Designing a minibinder against an ABM domain-containing protein

This site posed a problem of mixed chemistry. Aromatic and aliphatic side chains from the target's helices and strands lay beside a glycine-rich loop, with an arginine in one region and an aspartate in another. A binder had to cover greasy surface while accommodating both charges and exposed backbone.

The target was an ABM domain-containing protein from the Terrabacteria group, possibly one domain of it: MYTVMNRIPVPAAGAAAFEERFAVSMRETLLGVPGLQKARLLRPQEESGTYVAVMDFTSADAFAAWMQSDSFRTAHGPSTGGMDSQVETFETVASVGA

The starting design was an 85-residue minibinder: SLEERREEIQEIAREDLAIFDRAEAEGRLRSAKSLSWLLLYLEPSPLRDDPVIRRVIREIRAAFREPDAAEARRRAKDALRLLIA

The two are predicted to dock like this:
Amino acid sequence: MYTVMNRIPVPAAGAAAFEERFAVSMRETLLGVPGLQKARLLRPQEESGTYVAVMDFTSADAFAAWMQSDSFRTAHGPSTGGMDSQVETFETVASVGA
Amino acid sequence: SLEERREEIQEIAREDLAIFDRAEAEGRLRSAKSLSWLLLYLEPSPLRDDPVIRRVIREIRAAFREPDAAEARRRAKDALRLLIA
């Protein structure tokens, strides 16, 4: 499993609008993406303002193909407006559960 | 095509540079590490062996390693300018 974590600091004043627009973008651009198993937007529990979008791909190749797709280009445009986001990628080396 | 891919990279670079400038104007400091998306886009690209693209990848990685945040931002913005030029 190849996991992508995108850390998005969002000012509190815009958080509700951000959540709504991000969720719409996820539904519009991520359904049916080859190799994408799950995508989540995580709200911070502390007032840090840092959201995390998590994507689980079956492989690094699936992620690379998504990066080159129209789906990515569509999603990338709306999500870059004024946000200081940082993305990192991870390989799962241990897990428990489903 | 390669030409379409080059135009996309340039557009992303213009957008990222504008975001750095807008954040500064609003009193917010955008981290150089926000270019992690661009870096992940460039590395698997068919253009990654282009001399300018290779230089930009090196400069973005150097900005990520820079301990002074203001200098890291300057290096990141300079790397973006290389793509736009």

All structures and effects on binding described here were computed, and none was tested by experiment.

At the start, the binder's second helix laid Trp37, Leu40 and Tyr41 across a patch that included target Phe63, Met67, Phe72 and Val87, while its first helix brought Arg5 and Glu8 near target Arg73. Each round changed the template, meaning the best design up to that point.

Round 1. Ile19Arg appeared to leave predicted binding about the same. In the binder's first helix, Ile19 had only grazed target Gly82. The longer arginine hydrogen-bonded to the backbone of target Gly81, but binder Arg28 lost its bond to the Gly82 backbone, so gain and loss may have cancelled. The starting design remained the template.

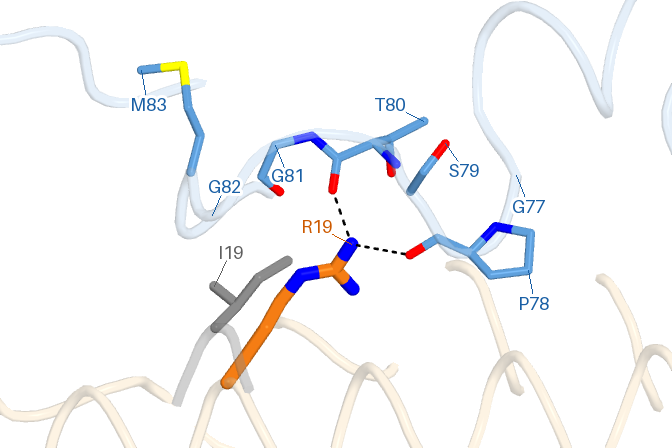
Ile19Arg near target Gly81 and Gly82, with the old side chain gray, the new one orange and target residues blue. These views use one predicted model apiece and draw its polar contacts as dashes; the text follows the consensus of the predictions, so the two can differ.

Round 2. With Glu8Trp, Ile19Arg and Ser34Arg in place, the binder was predicted to bind more tightly. Position 8, in the first helix, exchanged a salt bridge to target Arg73 for a broad ring lying against target Phe72, Arg73, Gly77 and Met83. Binder Arg19, Arg34 in the second helix and the unchanged loop residue Arg30 all formed salt bridges with target Asp84, although binder Arg28 and Ser31 lost hydrogen bonds. Both burial and charge pairing could have helped, and this round could not separate them. All three changes entered the template.

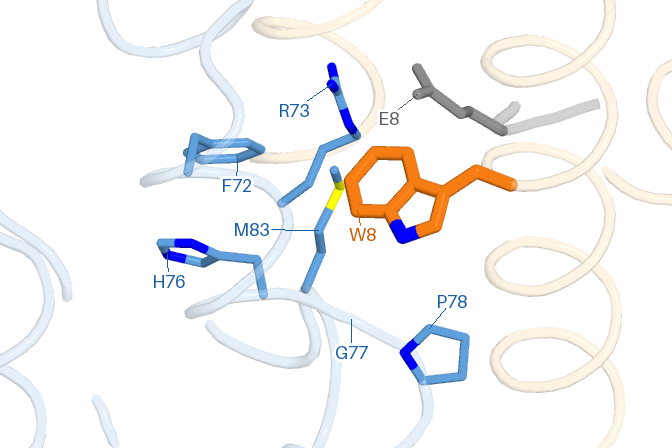
Glu8Trp beside target Phe72, Arg73, Gly77 and Met83.

Round 3. Versus the template, Lys33His was predicted to bind far worse. Lys33, in the binder's second helix, had rested against target Gln86, and the variant could not be placed reliably on the target. Lysine's reach or charge may have mattered, but that modest contact did not explain so large a loss. Lys33 stayed.

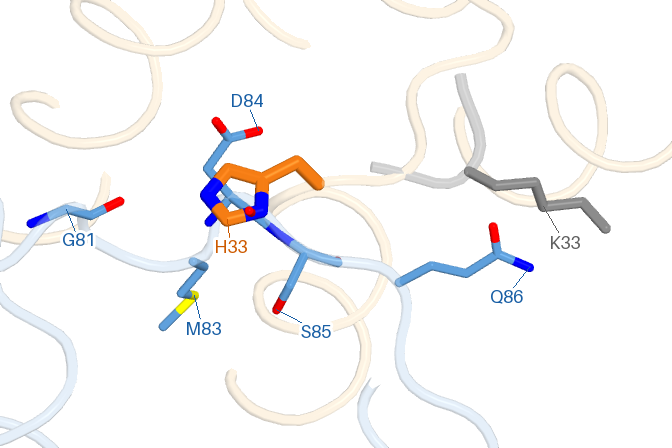
Lys33His near target Asp84, Ser85 and Gln86, with the variant overlaid on the earlier design's pose.

Round 4. Judged against the template, Arg5Leu conferred greatly diminished binding in the prediction. Arg5, early in the binder's first helix, had hydrogen-bonded to target Gln68 while sitting near the like charge of target Arg73. Leucine removed that repulsion but offered nothing to either polar neighbor, perhaps why no dependable binding arrangement emerged. The change was dropped.

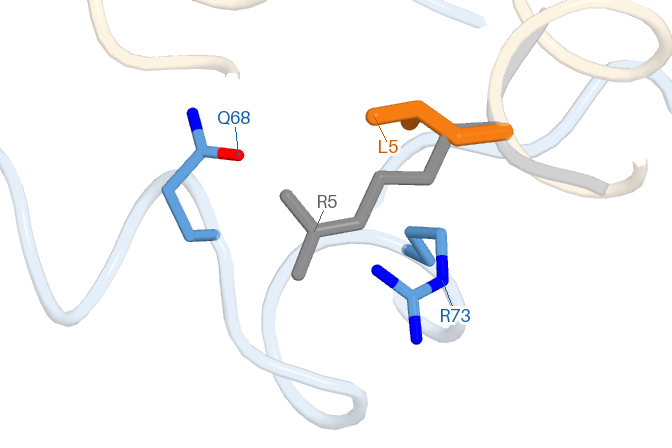
Arg5Leu near target Gln68 and Arg73, with the variant overlaid on the earlier design's pose.

Round 5. Arg30Tyr, Leu38Ile and Tyr41Thr together appeared to impair predicted binding. Binder Arg30 had paired with target Asp84, Leu38 had touched target Met83, and Tyr41 had covered target Met67, Gln68, Phe72 and Met83. The variant's placement was uncertain. Losing a charge and a large ring were both plausible costs, but neither was isolated, and the template stood.

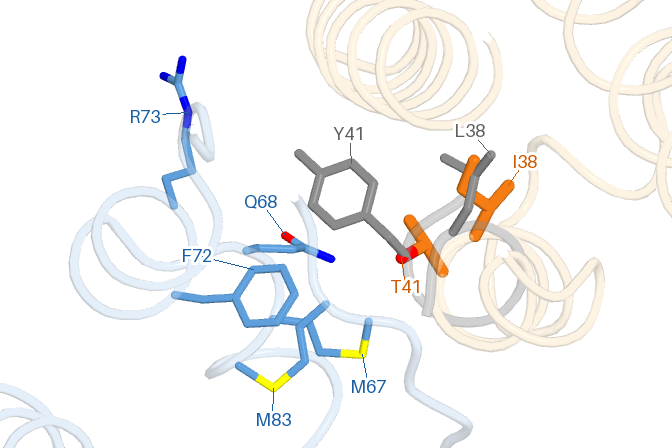
Tyr41Thr and Leu38Ile near target Met67, Phe72 and Met83.

Round 6. Once Glu11Met was introduced, the binder was expected to bind much more loosely. Glu11, in the first helix, had merely brushed target Pro78, yet the methionine variant found no reliable fit. The contacts did not account for this, and Glu11 was kept.

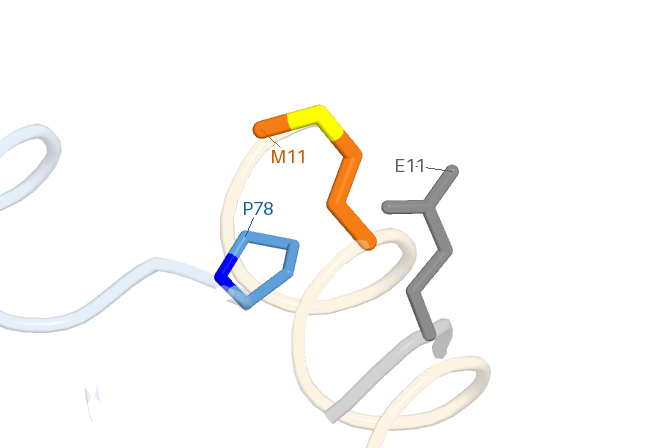
Glu11Met beside target Pro78.

Round 7. Versus the template, the combination of Glu11Ile, Lys33Tyr and Arg34Tyr bound far worse in the prediction. Its position on the target was unresolved. Arg34 had contacted target Pro9 and Asp84, and tyrosine could not reproduce its salt bridge. However, single changes at binder positions 11 and 33 had already been costly, so the cause remained open. None of the changes was retained.

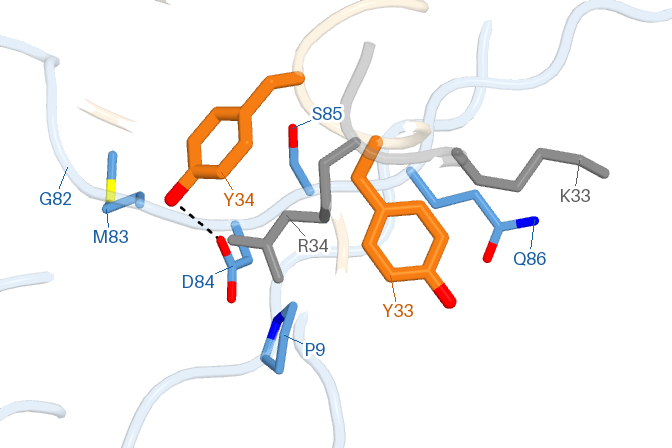
Arg34Tyr and Lys33Tyr near target Pro9, Asp84 and Gln86.

Round 8. Judged against the template, Leu40Thr conferred much weaker predicted binding. Leu40, in the binder's second helix, had lain against target Val87 and Thr89, and the variant lacked a trustworthy bound structure. Threonine, being shorter, polar and less suited to helices, probably covered this surface poorly. Leu40 stayed.

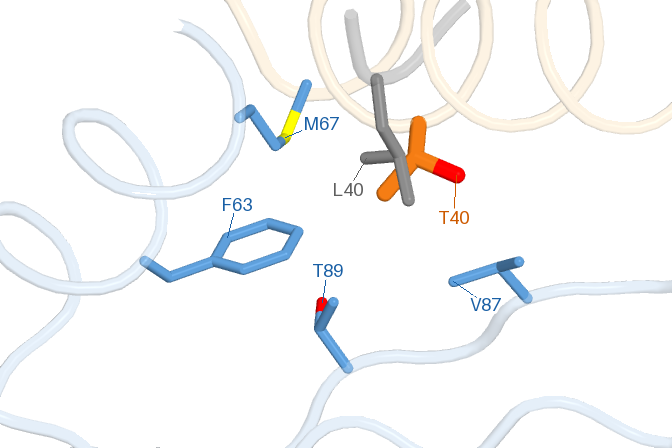
Leu40Thr among target Phe63, Met67, Val87 and Thr89.

Round 9. Pro44Val appeared to improve predicted binding greatly. Pro44, farther along the binder's second helix, had scarcely reached target Ala64 and Gln68, whereas valine nestled against both and against target Met67. Binder Trp8 also gained contact with target His76 and Pro78, and binder Glu15 with Pro78, while binder Arg19 lost its bond to target Gly81. Valine likely extended the nonpolar interface, and restoring a backbone NH may have steadied the helix. This became the template.

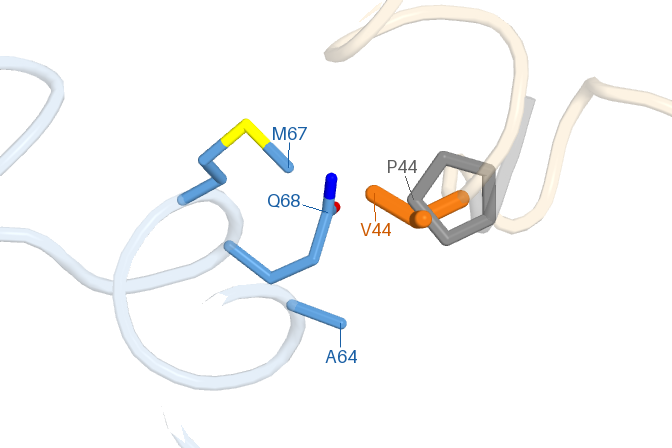
Pro44Val beside target Ala64, Met67 and Gln68.

Round 10. With Arg5Gln in place, the binder was predicted to bind about as before. Glutamine preserved the hydrogen bond to target Gln68 and removed the like charge near target Arg73. Together with the leucine result, this suggested that position 5 needed polarity, and that relieving the repulsion alone brought little. The template was unchanged.

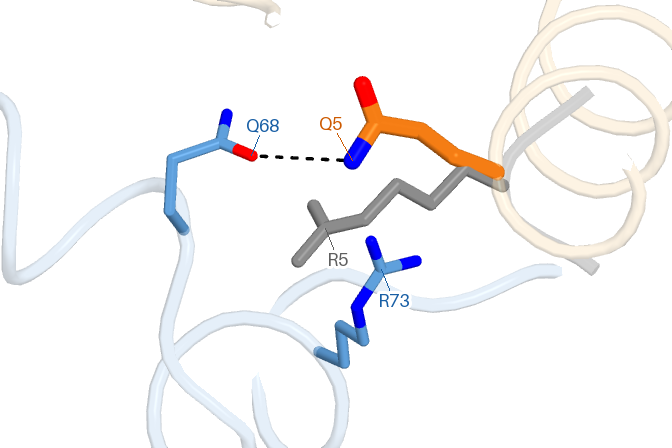
Arg5Gln near target Gln68 and Arg73.

Round 11. Versus the template, Glu15Met was predicted to bind worse. Glu15, in the binder's first helix, had touched target Pro78 and hydrogen-bonded to the backbone of target Ser79. Methionine reached target Pro78 and Gly81 but gave up that bond, which the extra surface apparently did not repay. Glu15 stayed.

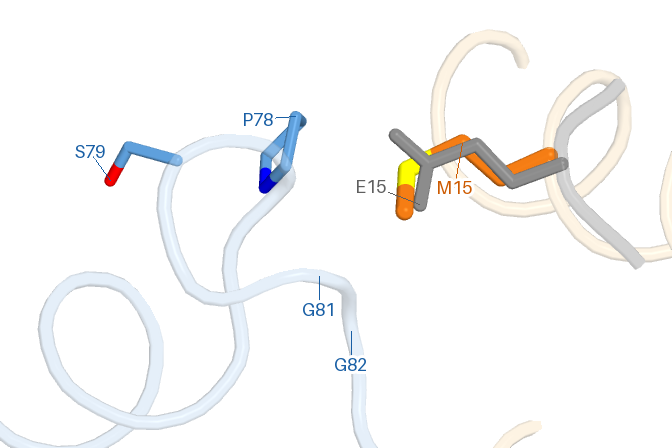
Glu15Met along target Pro78, Ser79, Gly81 and Gly82.

Round 12. Judged against the template, Trp8Gln conferred sharply diminished binding in the prediction. The tryptophan had spanned target Phe72, Arg73, His76, Gly77, Pro78 and Met83, while glutamine only skimmed Arg73. Binder Glu15 also lost its bond to target Ser79. This single change supported the view that a broad side chain at position 8 braced the first helix against the target's loop. Trp8 was kept.

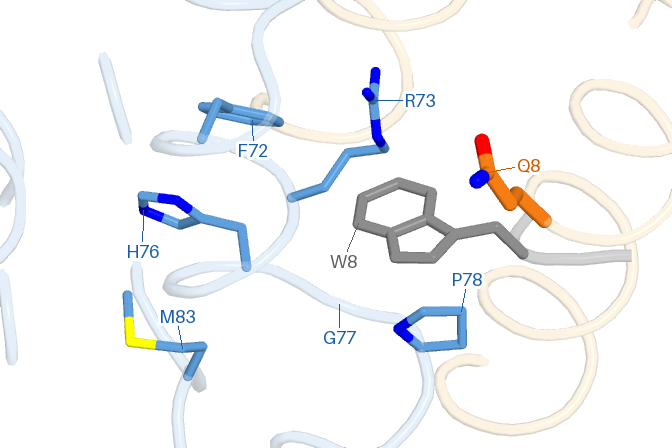
Trp8Gln among target Phe72, Arg73, His76, Pro78 and Met83.

Round 13. Arg30Val, Lys33Tyr and Ser36Asp together appeared to impair predicted binding severely. Binder Val30 and Tyr33 made no lasting contact, forfeiting the salt bridge to target Asp84 and the contact with target Gln86. Asp36, in the second helix, kept serine's contact and backbone hydrogen bond with target Val87. The set removed positive charge and added negative charge near an acidic residue, a possible shared cause. It was discarded.

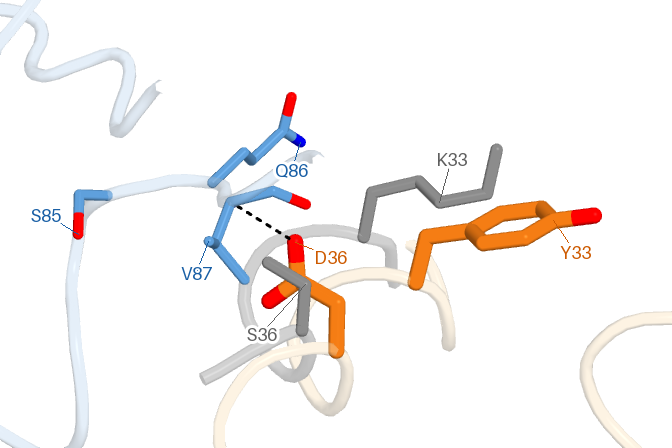
Ser36Asp and Lys33Tyr near target Ser85, Gln86 and Val87.

Round 14. Once Arg5Glu was introduced, the binder was expected to bind more tightly. Glutamate gave up the hydrogen bond to target Gln68 but turned repulsion from target Arg73 into a salt bridge. Binder Tyr41 gained a hydrogen bond to Arg73 and contact with target Met83, while binder Trp37 traded target Met67 for His76, which binder Trp8 released. Since neutral glutamine had made little difference, the attraction probably supplied the benefit. Glu5 joined the template.

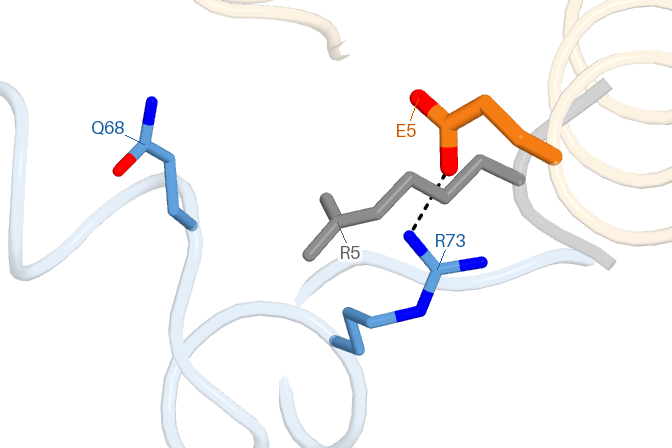
Arg5Glu near target Gln68 and Arg73.

Round 15. Versus the template, the combination of Trp8Met, Arg19His and Ser36His was predicted to bind far worse. Binder Met8 still touched target Arg73 and Pro78 but left Gly77 and Met83. Binder His19 made no persistent contact, losing the salt bridge to target Asp84, whereas His36 preserved the interactions with target Val87. The losses at positions 8 and 19 were the likelier causes, though their shares were unknown. The template stood.

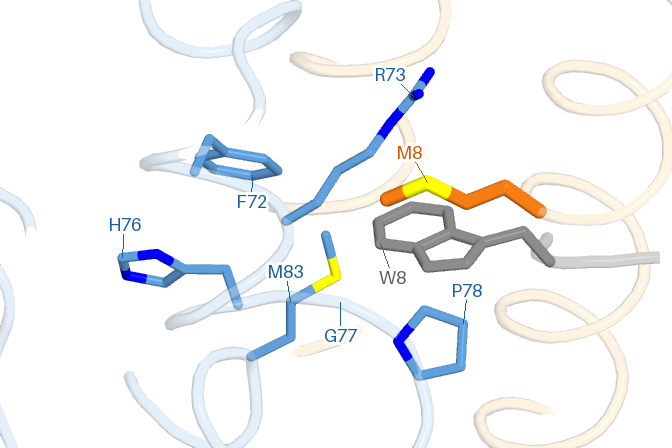
Trp8Met near target Arg73, Gly77, Pro78 and Met83.

Round 16. Judged against the template, Trp37Tyr conferred far weaker predicted binding. At the heart of the interface, binder Trp37 had hydrogen-bonded to target Asn6 and Ser85 and sat among target Phe63, Trp66, Phe72, His76, Met83 and Val87. Tyrosine lost both bonds and the contacts with Phe63 and Trp66. The pocket seemed to require the indole's size and its particular donor geometry. Trp37 stayed.

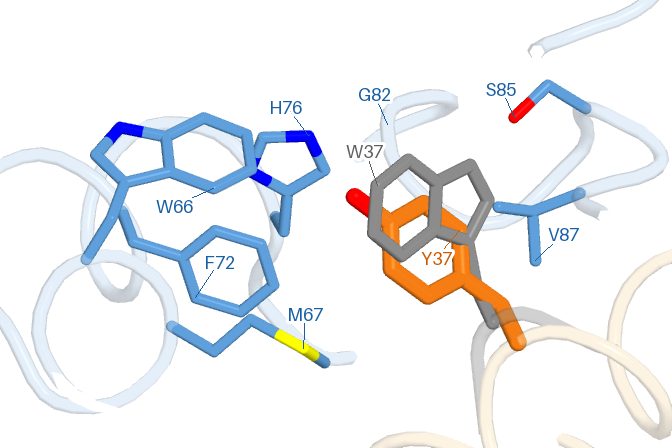
Trp37Tyr among target Trp66, Phe72, His76, Ser85 and Val87.

Round 17. Glu5Asp appeared to impair predicted binding. Aspartate still formed the salt bridge with target Arg73, but binder Tyr41 lost contact with target Met83. Its shorter reach or lower helix propensity may have been responsible, though the contacts gave no clear answer. Glu5 was kept.

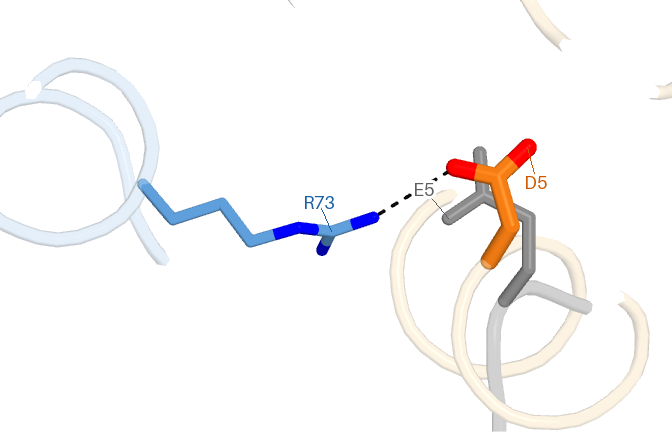
Glu5Asp beside target Arg73.

Round 18. With Glu5Asp, Arg19Lys and Arg34Asn in place, the binder was predicted to bind more loosely. Binder Asp5 and Lys19 kept their salt bridges to target Arg73 and Asp84 respectively, while Asn34 replaced a salt bridge to Asp84 with a hydrogen bond. Binder Trp8 also lost target Pro78 and Met83. Glu5Asp alone had been unfavorable, so the other changes could not be assigned a cost. None was carried forward.

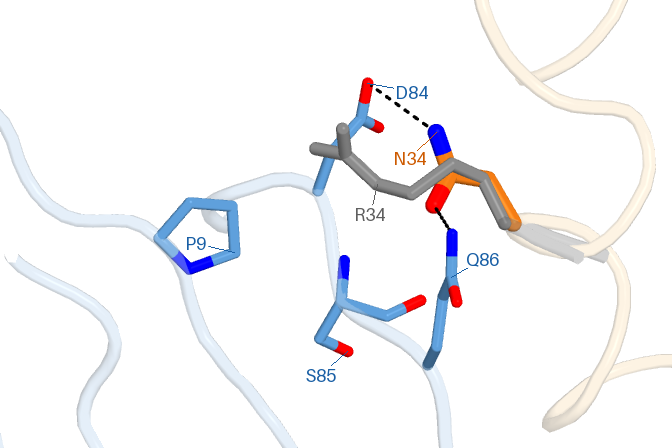
Arg34Asn near target Pro9, Asp84 and Ser85.

Round 19. Versus the template, Trp8Phe was predicted to bind about equally well. Phenylalanine retained target Arg73, Gly77 and Pro78, giving up Met83. Binder Leu40 gained contact with target Thr89, and binder Val44 lost a backbone hydrogen bond to target Gln68. Unlike position 37, this position seemed content with a smaller aromatic ring. Trp8 remained.

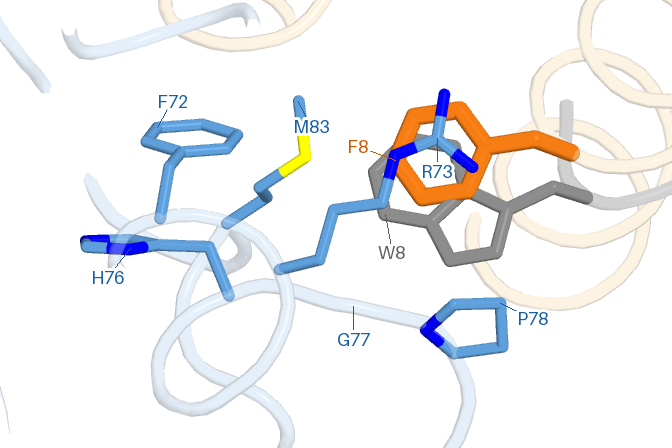
Trp8Phe near target Arg73, Gly77, Pro78 and Met83.

The best design overall was the template from round 14, carrying Arg5Glu, Glu8Trp, Ile19Arg, Ser34Arg and Pro44Val. It was predicted to bind far better than the start, with a confidently modeled interface.

Its sequence was: SLEEEREWIQEIAREDLARFDRAEAEGRLRSAKRLSWLLLYLEVSPLRDDPVIRRVIREIRAAFREPDAAEARRRAKDALRLLIA

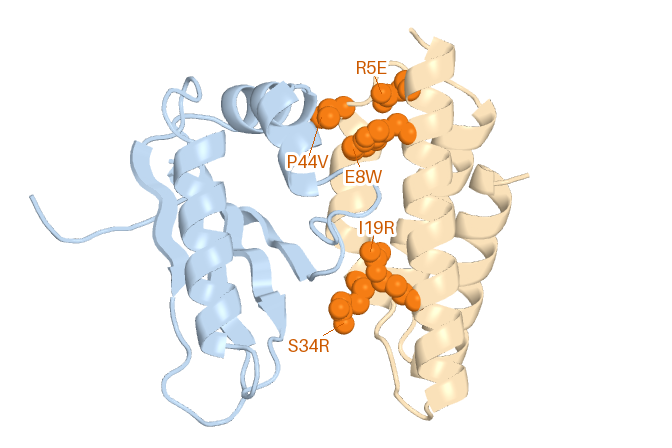
The whole final complex, with the target pale blue, the binder pale orange and side chains that differ from the start as orange spheres.

The predictions favored a nonpolar center carried by the binder's second helix: tryptophan at 37 in the pocket by target Trp66 and Phe72, leucine at 40 against target Val87, and valine in place of proline at 44, against target Ala64 and Met67. Binder Tyr41 completed that surface, though it was never changed alone. On the first helix, they favored tryptophan or phenylalanine at 8, over target Arg73, Gly77 and Pro78.

Around this center, they favored glutamate at binder position 5 to meet target Arg73, and at 15 to bond with the backbone of target Ser79. Arginines at binder positions 19, 30 and 34 paired with target Asp84, although their individual benefits were not established. Binder Glu11 and Lys33 were best left alone, for reasons the contacts did not reveal. The predictions argued against smaller or more polar side chains at 37 and 40, against glutamine at 8, against shortening Glu5, and against hydrophobic replacements at 5, 11 and 15, on the polar rim.